Side-chain preferences of a nanobody at the surface of a DUF1232 protein

The surface covered by the nanobody lay mostly near the C-terminus of its target, a bacterial DUF1232 domain-containing protein. It combined helices rich in leucine and alanine, several acidic side chains, part of a loop near the N-terminus and the tail of the chain. All structures and outcomes described here were model-based predictions, untested by experiment.

Target sequence: MEKTLQKFYDLLPESLRSVAARHSQSLDSATADYLRDELKAYRKQAAAESLKNNCIDIELVDRMIETLKRLLSDFNRFNDAEKMVISAATRYFLDSEDAQLDFSDRFGFDDDLAVLNAALLAIGKEDMIVVRA

Starting nanobody sequence: QVQLQESGGGLVQPGGSLRLSCAASGFTDRYYVDSWVRQAPGEGREWVSSIVRINGKTYYADSVKGRFTIARDNVKNTLYLLMDSLKSDDTAVYYCARQDVLLPELRSWGQGTQVTVSS

The two are predicted to dock like this:
Amino acid sequence: MEKTLQKFYDLLPESLRSVAARHSQSLDSATADYLRDELKAYRKQAAAESLKNNCIDIELVDRMIETLKRLLSDFNRFNDAEKMVISAATRYFLDSEDAQLDFSDRFGFDDDLAVLNAALLAIGKEDMIVVRA
Amino acid sequence: QVQLQESGGGLVQPGGSLRLSCAASGFTDRYYVDSWVRQAPGEGREWVSSIVRINGKTYYADSVKGRFTIARDNVKNTLYLLMDSLKSDDTAVYYCARQDVLLPELRSWGQGTQVTVSS
């Protein structure tokens, strides 16, 4: 297994590895653009839901989305394995089943946060670690 | 598991200063975030500040920016909160917390230390 991908999976709890592996897809310019659009739509949905439900940690959602957008915008600065890790973190975050669970309680984004931070560590972006407030 | 113990709280006049300490014992790897969280009487908990162990970055709530400084002594395994220009709105029980970066559901809390800002 490629070194970067192996590091990413090793940093995840066992229960998350198979889902993260399914999302570890190749990433080209068109897919990066598509994923940025999906993050924008997700943010709009989360914002609307947060007006109705004060259990949603919209500040954490914003931090995760902004981080993912930066990675996708800097797409060409990453090698193929790093792109697959970025794809996995983004697709995991956008997963509609996880989004539905995430909206149900303030700590529902724990798995998304774990996957994103594992991805950041695996691609050498310790400076971008996302913090829950 | 890590155990956290706060100290340094007390009674202080508006405009005064305090330094809170949070001693940590037990083993964790370097993948954690240390935070201060406060709770005023009759209110929910309010996040105050965080410091990320692996990169040293600090974050502050808007209500405390420019007045509070979070710091960490890695040799002593001790977290600090330096509080300047204290206001009555800062009156609260202050808790330290340590959260795993890779398992965010794992969070340890201290017992809290009371800060009272009163003229």

Residues were numbered sequentially along each chain, without an antibody numbering scheme. All three of the binder's complementarity-determining regions (CDRs) met the target, as did W47 of its framework. Each trial altered the best design so far, called the reference, which at first was the starting nanobody.

Trial 1 made the changes I54T+L102N. In the reference, I54 of CDR2 rested on target E126, and L102 of CDR3 lay against target L11, A118 and L121. The variant was predicted to bind far less strongly than the reference. It could not be placed reliably on the target. A polar amide probably suited the nonpolar patch around binder position 102 poorly, although the two changes were not separated.

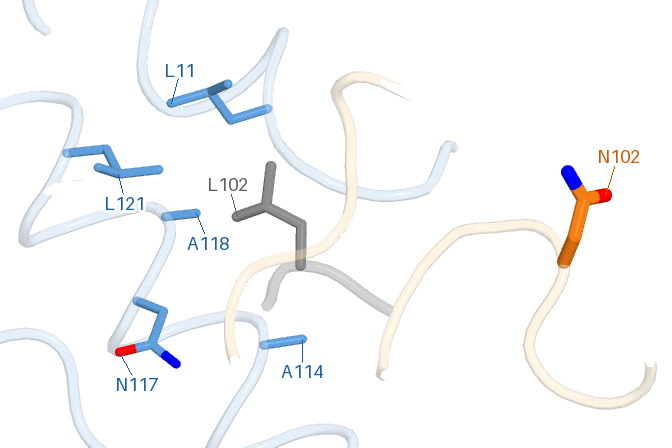
L102N, with the variant laid onto the earlier design's pose, showing the old side chain in gray, the new one in orange and target L11, A114, N117, A118 and L121 in blue. Here and below, any dashes link polar atoms that lie close in one sampled model; the text counts only contacts that most of the models share.

Trial 2 introduced V101S in CDR3, where the valine touched target N117 and I129 and its backbone formed a hydrogen bond with N117. In the model, this change seemed to hurt binding severely. No dependable bound arrangement emerged. Since serine can offer the same backbone bond, the likelier cause was the loss of nonpolar bulk beside target I129.

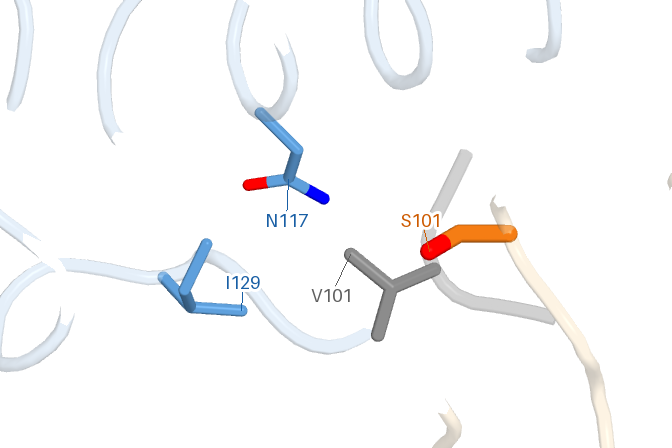
V101S, laid onto the earlier design's pose, with target N117 and I129.

Trial 3 combined L102F+E105R in CDR3. The leucine occupied the patch formed by target L11, A118 and L121, while the glutamate sat near the similarly charged target D110. The predicted consequence was that binding worsened. The variant's position on the target was uncertain. The phenyl ring may have been too large, outweighing any benefit of the charge reversal, but the arginine could also have been responsible.

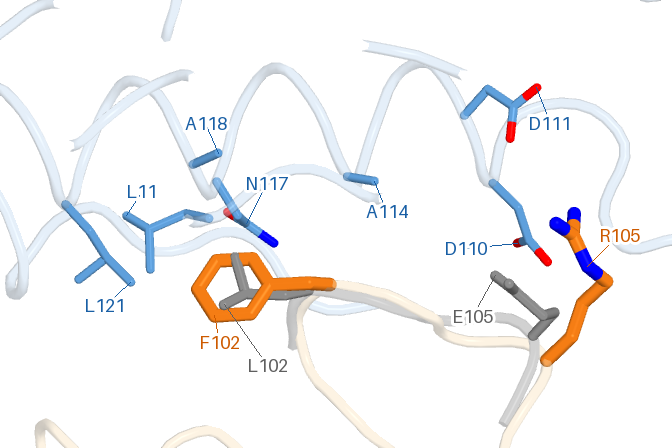
L102F+E105R with target L11, D110, D111, A114, N117, A118 and L121.

Trial 4 tested N55P in CDR2, replacing an asparagine that was hydrogen-bonded to the backbone of target E126. In silico, affinity stayed about the same, and the change was not kept. Proline lay against target E126 and D127, while binder V101 lost its backbone bond to target N117. The new packing may have offset the missing hydrogen bonds in this design.

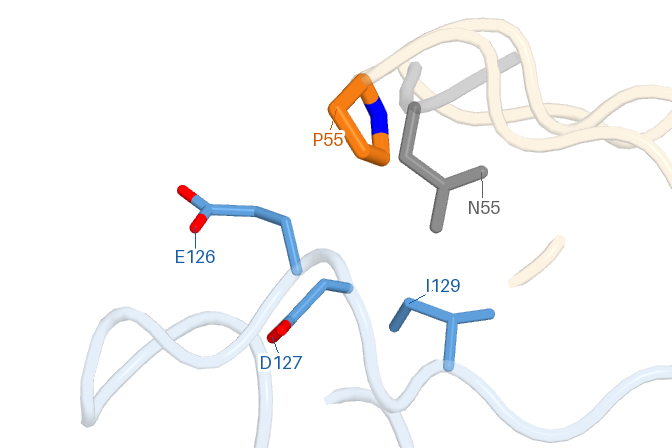
N55P with target E126, D127 and I129.

Trial 5 made R30Q in CDR1, where the arginine formed a salt bridge with target E126. The change could be regarded as neutral for predicted binding, and the reference stood. Glutamine found no lasting contact with the target. The salt bridge therefore seemed to contribute little, as is common when water competes for both charges.

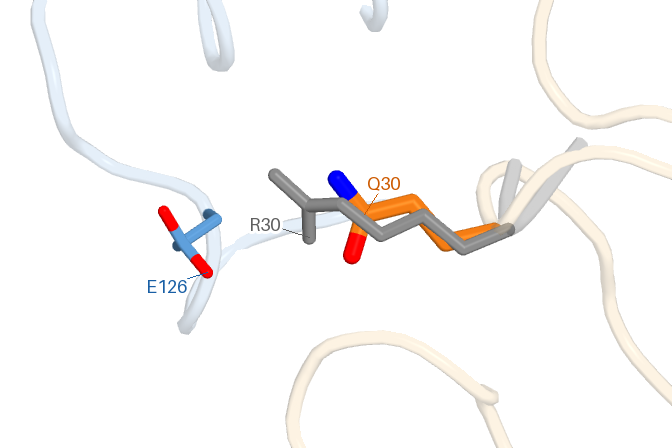
R30Q with target E126.

Trial 6 placed Y31R at the next CDR1 position, whose tyrosine leaned on target L121. The computed verdict on binding was a loss. The model gave no trustworthy placement for the variant, but a long, positively charged side chain was plausibly a poor neighbour for leucine.

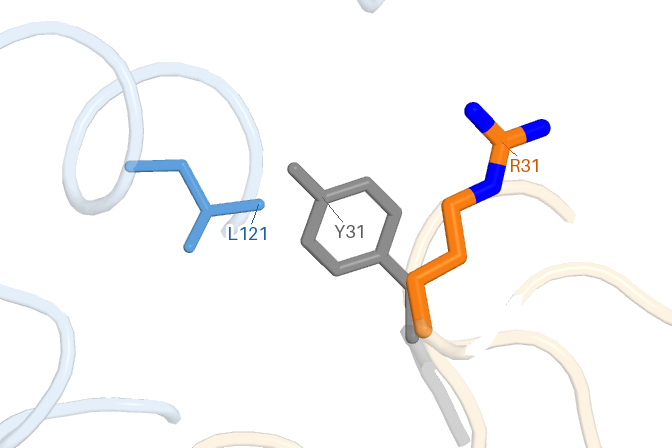
Y31R with target L121.

Trial 7 introduced V101I, at the CDR3 valine that contacted target N117 and I129. The variant was predicted to bind more strongly and became the reference. Isoleucine packed against target I129, although the contacts with N117, including the backbone bond, were absent and binder R107 now approached the like charge of target R132. Taken with the serine result, this suggested that the site rewarded nonpolar volume, the extra carbon perhaps filling it better.

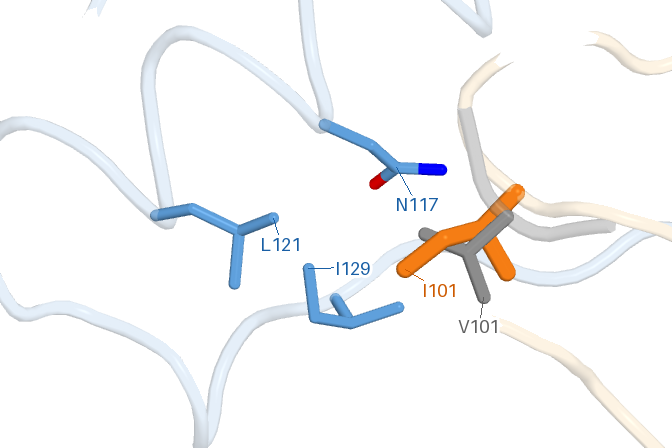
V101I with target N117, L121 and I129.

Trial 8 repeated N55P, now alongside I101, again replacing the asparagine bonded to the backbone of target E126. The change appeared to harm modelled binding greatly. Proline met target E126 and D127 as before, and binder I101 gained contact with target N117. However, binder I54, L102 and L103 lost their packing against target E126, N117 and P13, respectively. The rigid proline may have shifted how both loops were seated, which would explain how a change tolerated in one design became costly in a close relative.

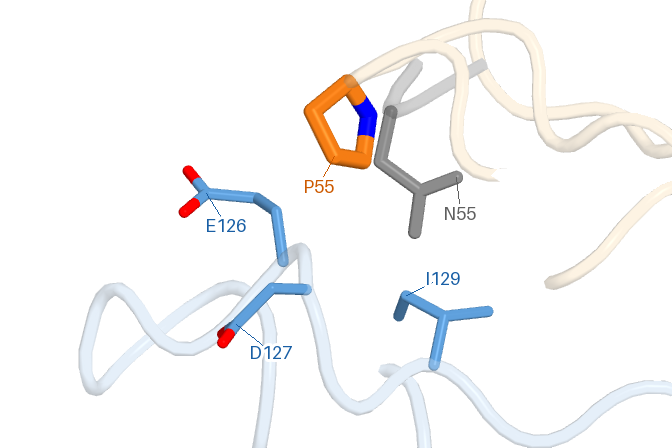
N55P in trial 8, with target E126, D127 and I129.

Trial 9 made L103D+P104D in CDR3, where the leucine covered target P13 and the proline touched target D110 and A114. As a result, predicted binding worsened sharply. No reliable complex was obtained. The paired carboxylates probably gave up nonpolar packing while bringing negative charge near target D110, and removing proline may have loosened the loop. The share of each change remained unknown.

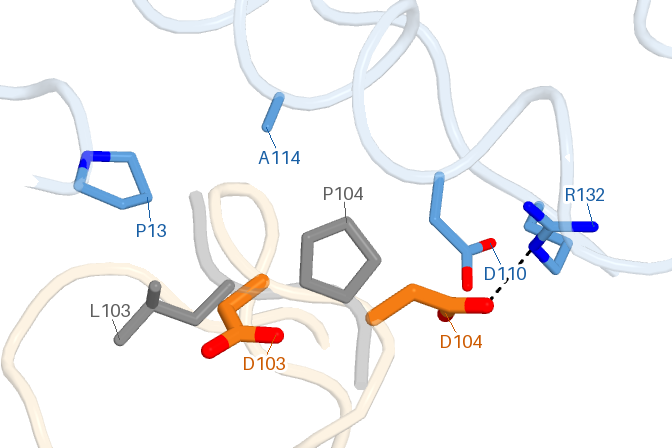
L103D+P104D with target P13, D110, A114 and R132.

Trial 10 tested V52I in CDR2, at a valine that rested on target I129. In silico, the change raised affinity, and it was carried forward with I101. The isoleucine reached target V131 as well as I129. Elsewhere, binder P104 lost contact with target D110, and binder R107 was no longer close to target R132. Broader coverage of the target's hydrophobic tail was the simplest explanation.

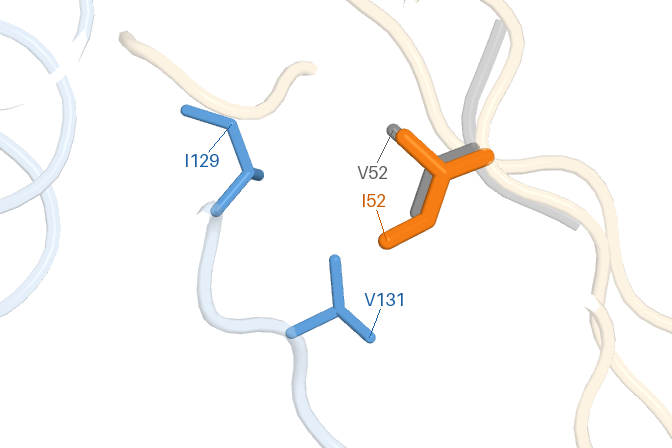
V52I with target I129 and V131.

Trial 11 combined R30N+I52V, replacing the arginine paired with target E126 and the isoleucine spanning target I129 and V131. The pair amounted to a downgrade in predicted binding. Asparagine made no stable contact, and valine only grazed the tail. Binder Y59 gained contact with target V131, and binder R107 again neared target R132. Given the single changes in trials 5 and 10, the return to valine was the more likely cause.

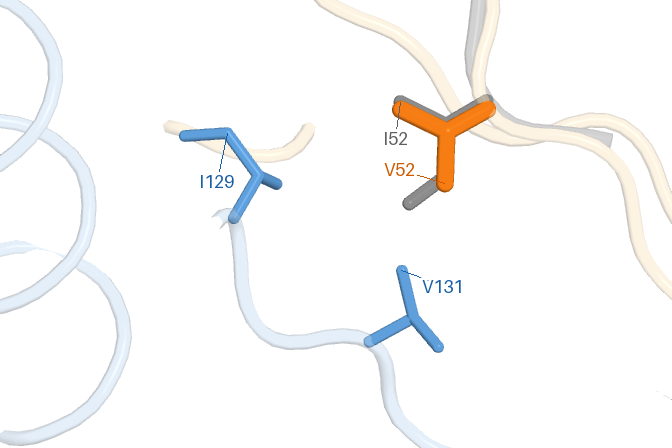
I52V with target I129 and V131.

Trial 12 made E105D+R107S in CDR3. The glutamate lay close to the negative charge of target D110, whereas the arginine had no consistent partner. The computed call for binding was essentially no change, and neither substitution was retained. Aspartate made only marginal contact with target D110, and serine made none that lasted. Shortening the acid preserved its charge, which may be why little happened.

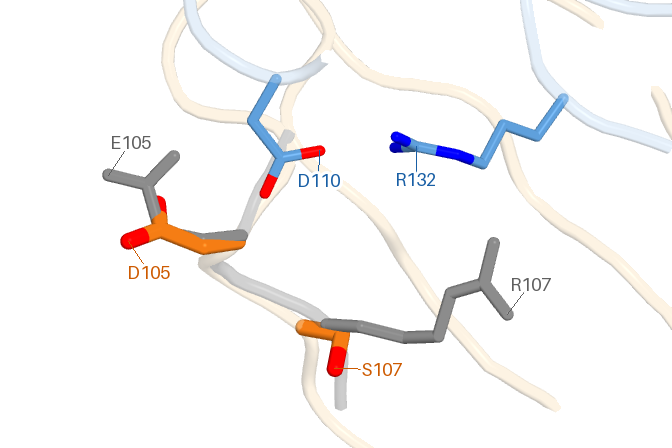
E105D+R107S with target D110 and R132.

Trial 13 introduced Q99E+E105G, also in CDR3. The glutamine only brushed target R132, and the glutamate still sat beside target D110. This variant was predicted to bind more strongly than the reference and replaced it. Binder E99 formed a salt bridge with target R132, while G105 lightly touched target D110 and R132. In effect, a negative charge had moved from beside an acid to beside a base. Added attraction and relieved repulsion were both plausible, and neither change could be credited alone.

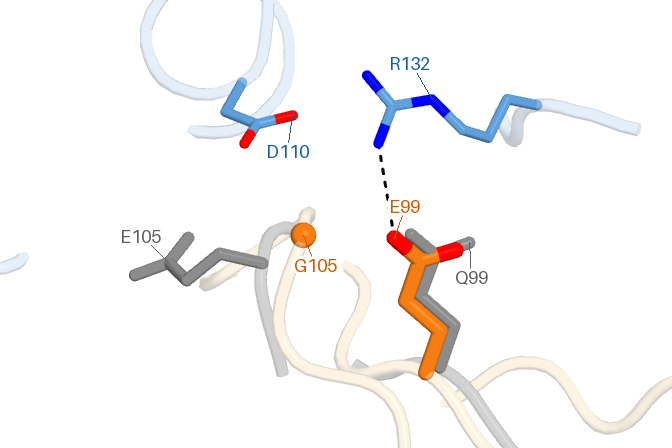
Q99E+E105G with target D110 and R132.

Trial 14 tested Y31N, at the CDR1 tyrosine lying on target L121. The change seemed neutral for modelled binding, and tyrosine was kept. Asparagine scarcely reached the leucine, so the aromatic packing appeared dispensable. The earlier loss with arginine thus more probably reflected its charge or length than the missing ring.

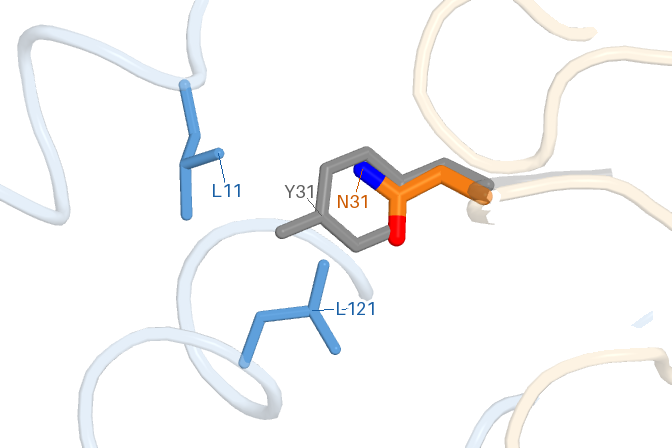
Y31N with target L11 and L121.

Trial 15 made G105Y, at the CDR3 glycine that skimmed target D110 and R132. The expected consequence was weaker binding. Despite its size, tyrosine made only slight contact with target D110. The contacts did not explain the loss, though the loop may have benefited from glycine's small size or backbone freedom.

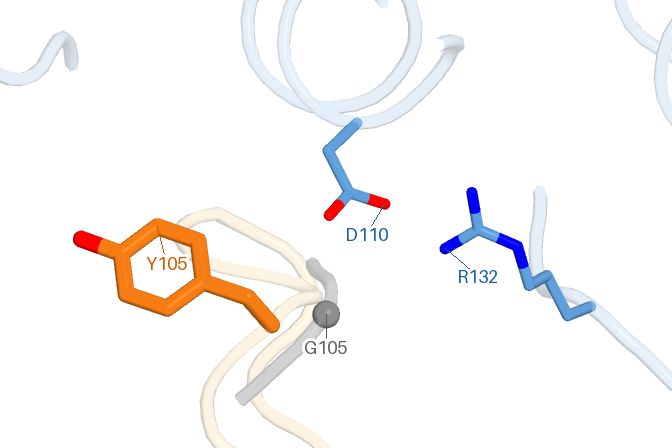
G105Y with target D110 and R132.

Trial 16 introduced N55A, at the CDR2 asparagine bonded to the backbone of target E126. In silico, affinity fell steeply. Alanine still touched target E126, but its methyl group could not form a hydrogen bond. Together with trial 8, this suggested that the bond mattered in designs carrying I101, even though the starting design had tolerated proline there.

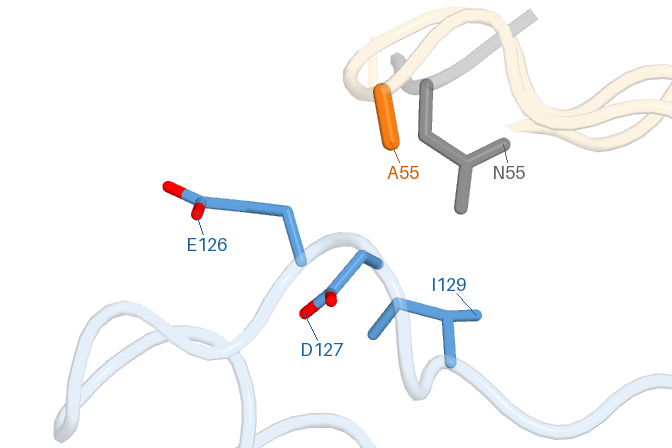
N55A with target E126, D127 and I129.

Trial 17 combined I101Q+P104Y in CDR3. In this reference, the isoleucine lay on target I129 with its backbone bonded to target N117, and the proline sat against target D110, L113 and A114. The pair represented a large downgrade in predicted binding. The variant had no well-defined position on the target. A polar residue at binder position 101 may have failed as serine did, or tyrosine may have disrupted the compact fit of the proline, or both.

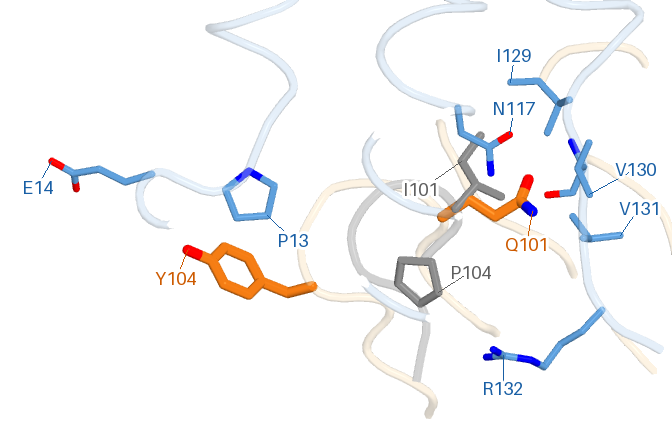
I101Q+P104Y, laid onto the earlier design's pose, with target P13, E14, N117, I129, V130, V131 and R132.

The best design overall came from trial 13 and carried V52I+Q99E+V101I+E105G. It was predicted to bind far better than the starting nanobody, and its interface was modelled with confidence.

Final nanobody sequence: QVQLQESGGGLVQPGGSLRLSCAASGFTDRYYVDSWVRQAPGEGREWVSSIIRINGKTYYADSVKGRFTIARDNVKNTLYLLMDSLKSDDTAVYYCAREDILLPGLRSWGQGTQVTVSS

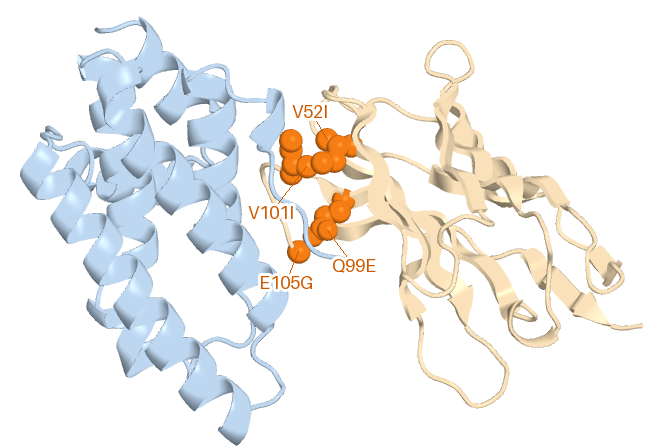
The whole final complex, with the target in pale blue, the binder in pale orange and the side chains that differ from the start as orange spheres.

Taken together, the predictions favored aliphatic side chains over the target's nonpolar surface. Isoleucine was preferred to valine at binder positions 52 and 101, both against target I129, with I52 also reaching target V131. Binder L102 covered the patch around target L11, A118 and L121, while L103 covered target P13 and P104 sat on the helix at target D110, L113 and A114. These three CDR3 residues were changed only in pairs, so their individual importance was less certain. Binder V33, W47 and K57 contacted target V131, A133 and D127, respectively, but were never varied.

Among the polar features, the predictions favored asparagine at binder position 55, bonded to the backbone of target E126, and glutamate at 99 facing target R132, combined with glycine at 105 near target D110. Binder positions 30 and 31 each tolerated a neutral amide. The binder changes to avoid, on this computed evidence, were polar or charged residues across positions 101 to 104, arginine at 31, tyrosine at 105, possibly aromatic rings at 102 and 104, and proline or alanine at 55 once I101 was in place.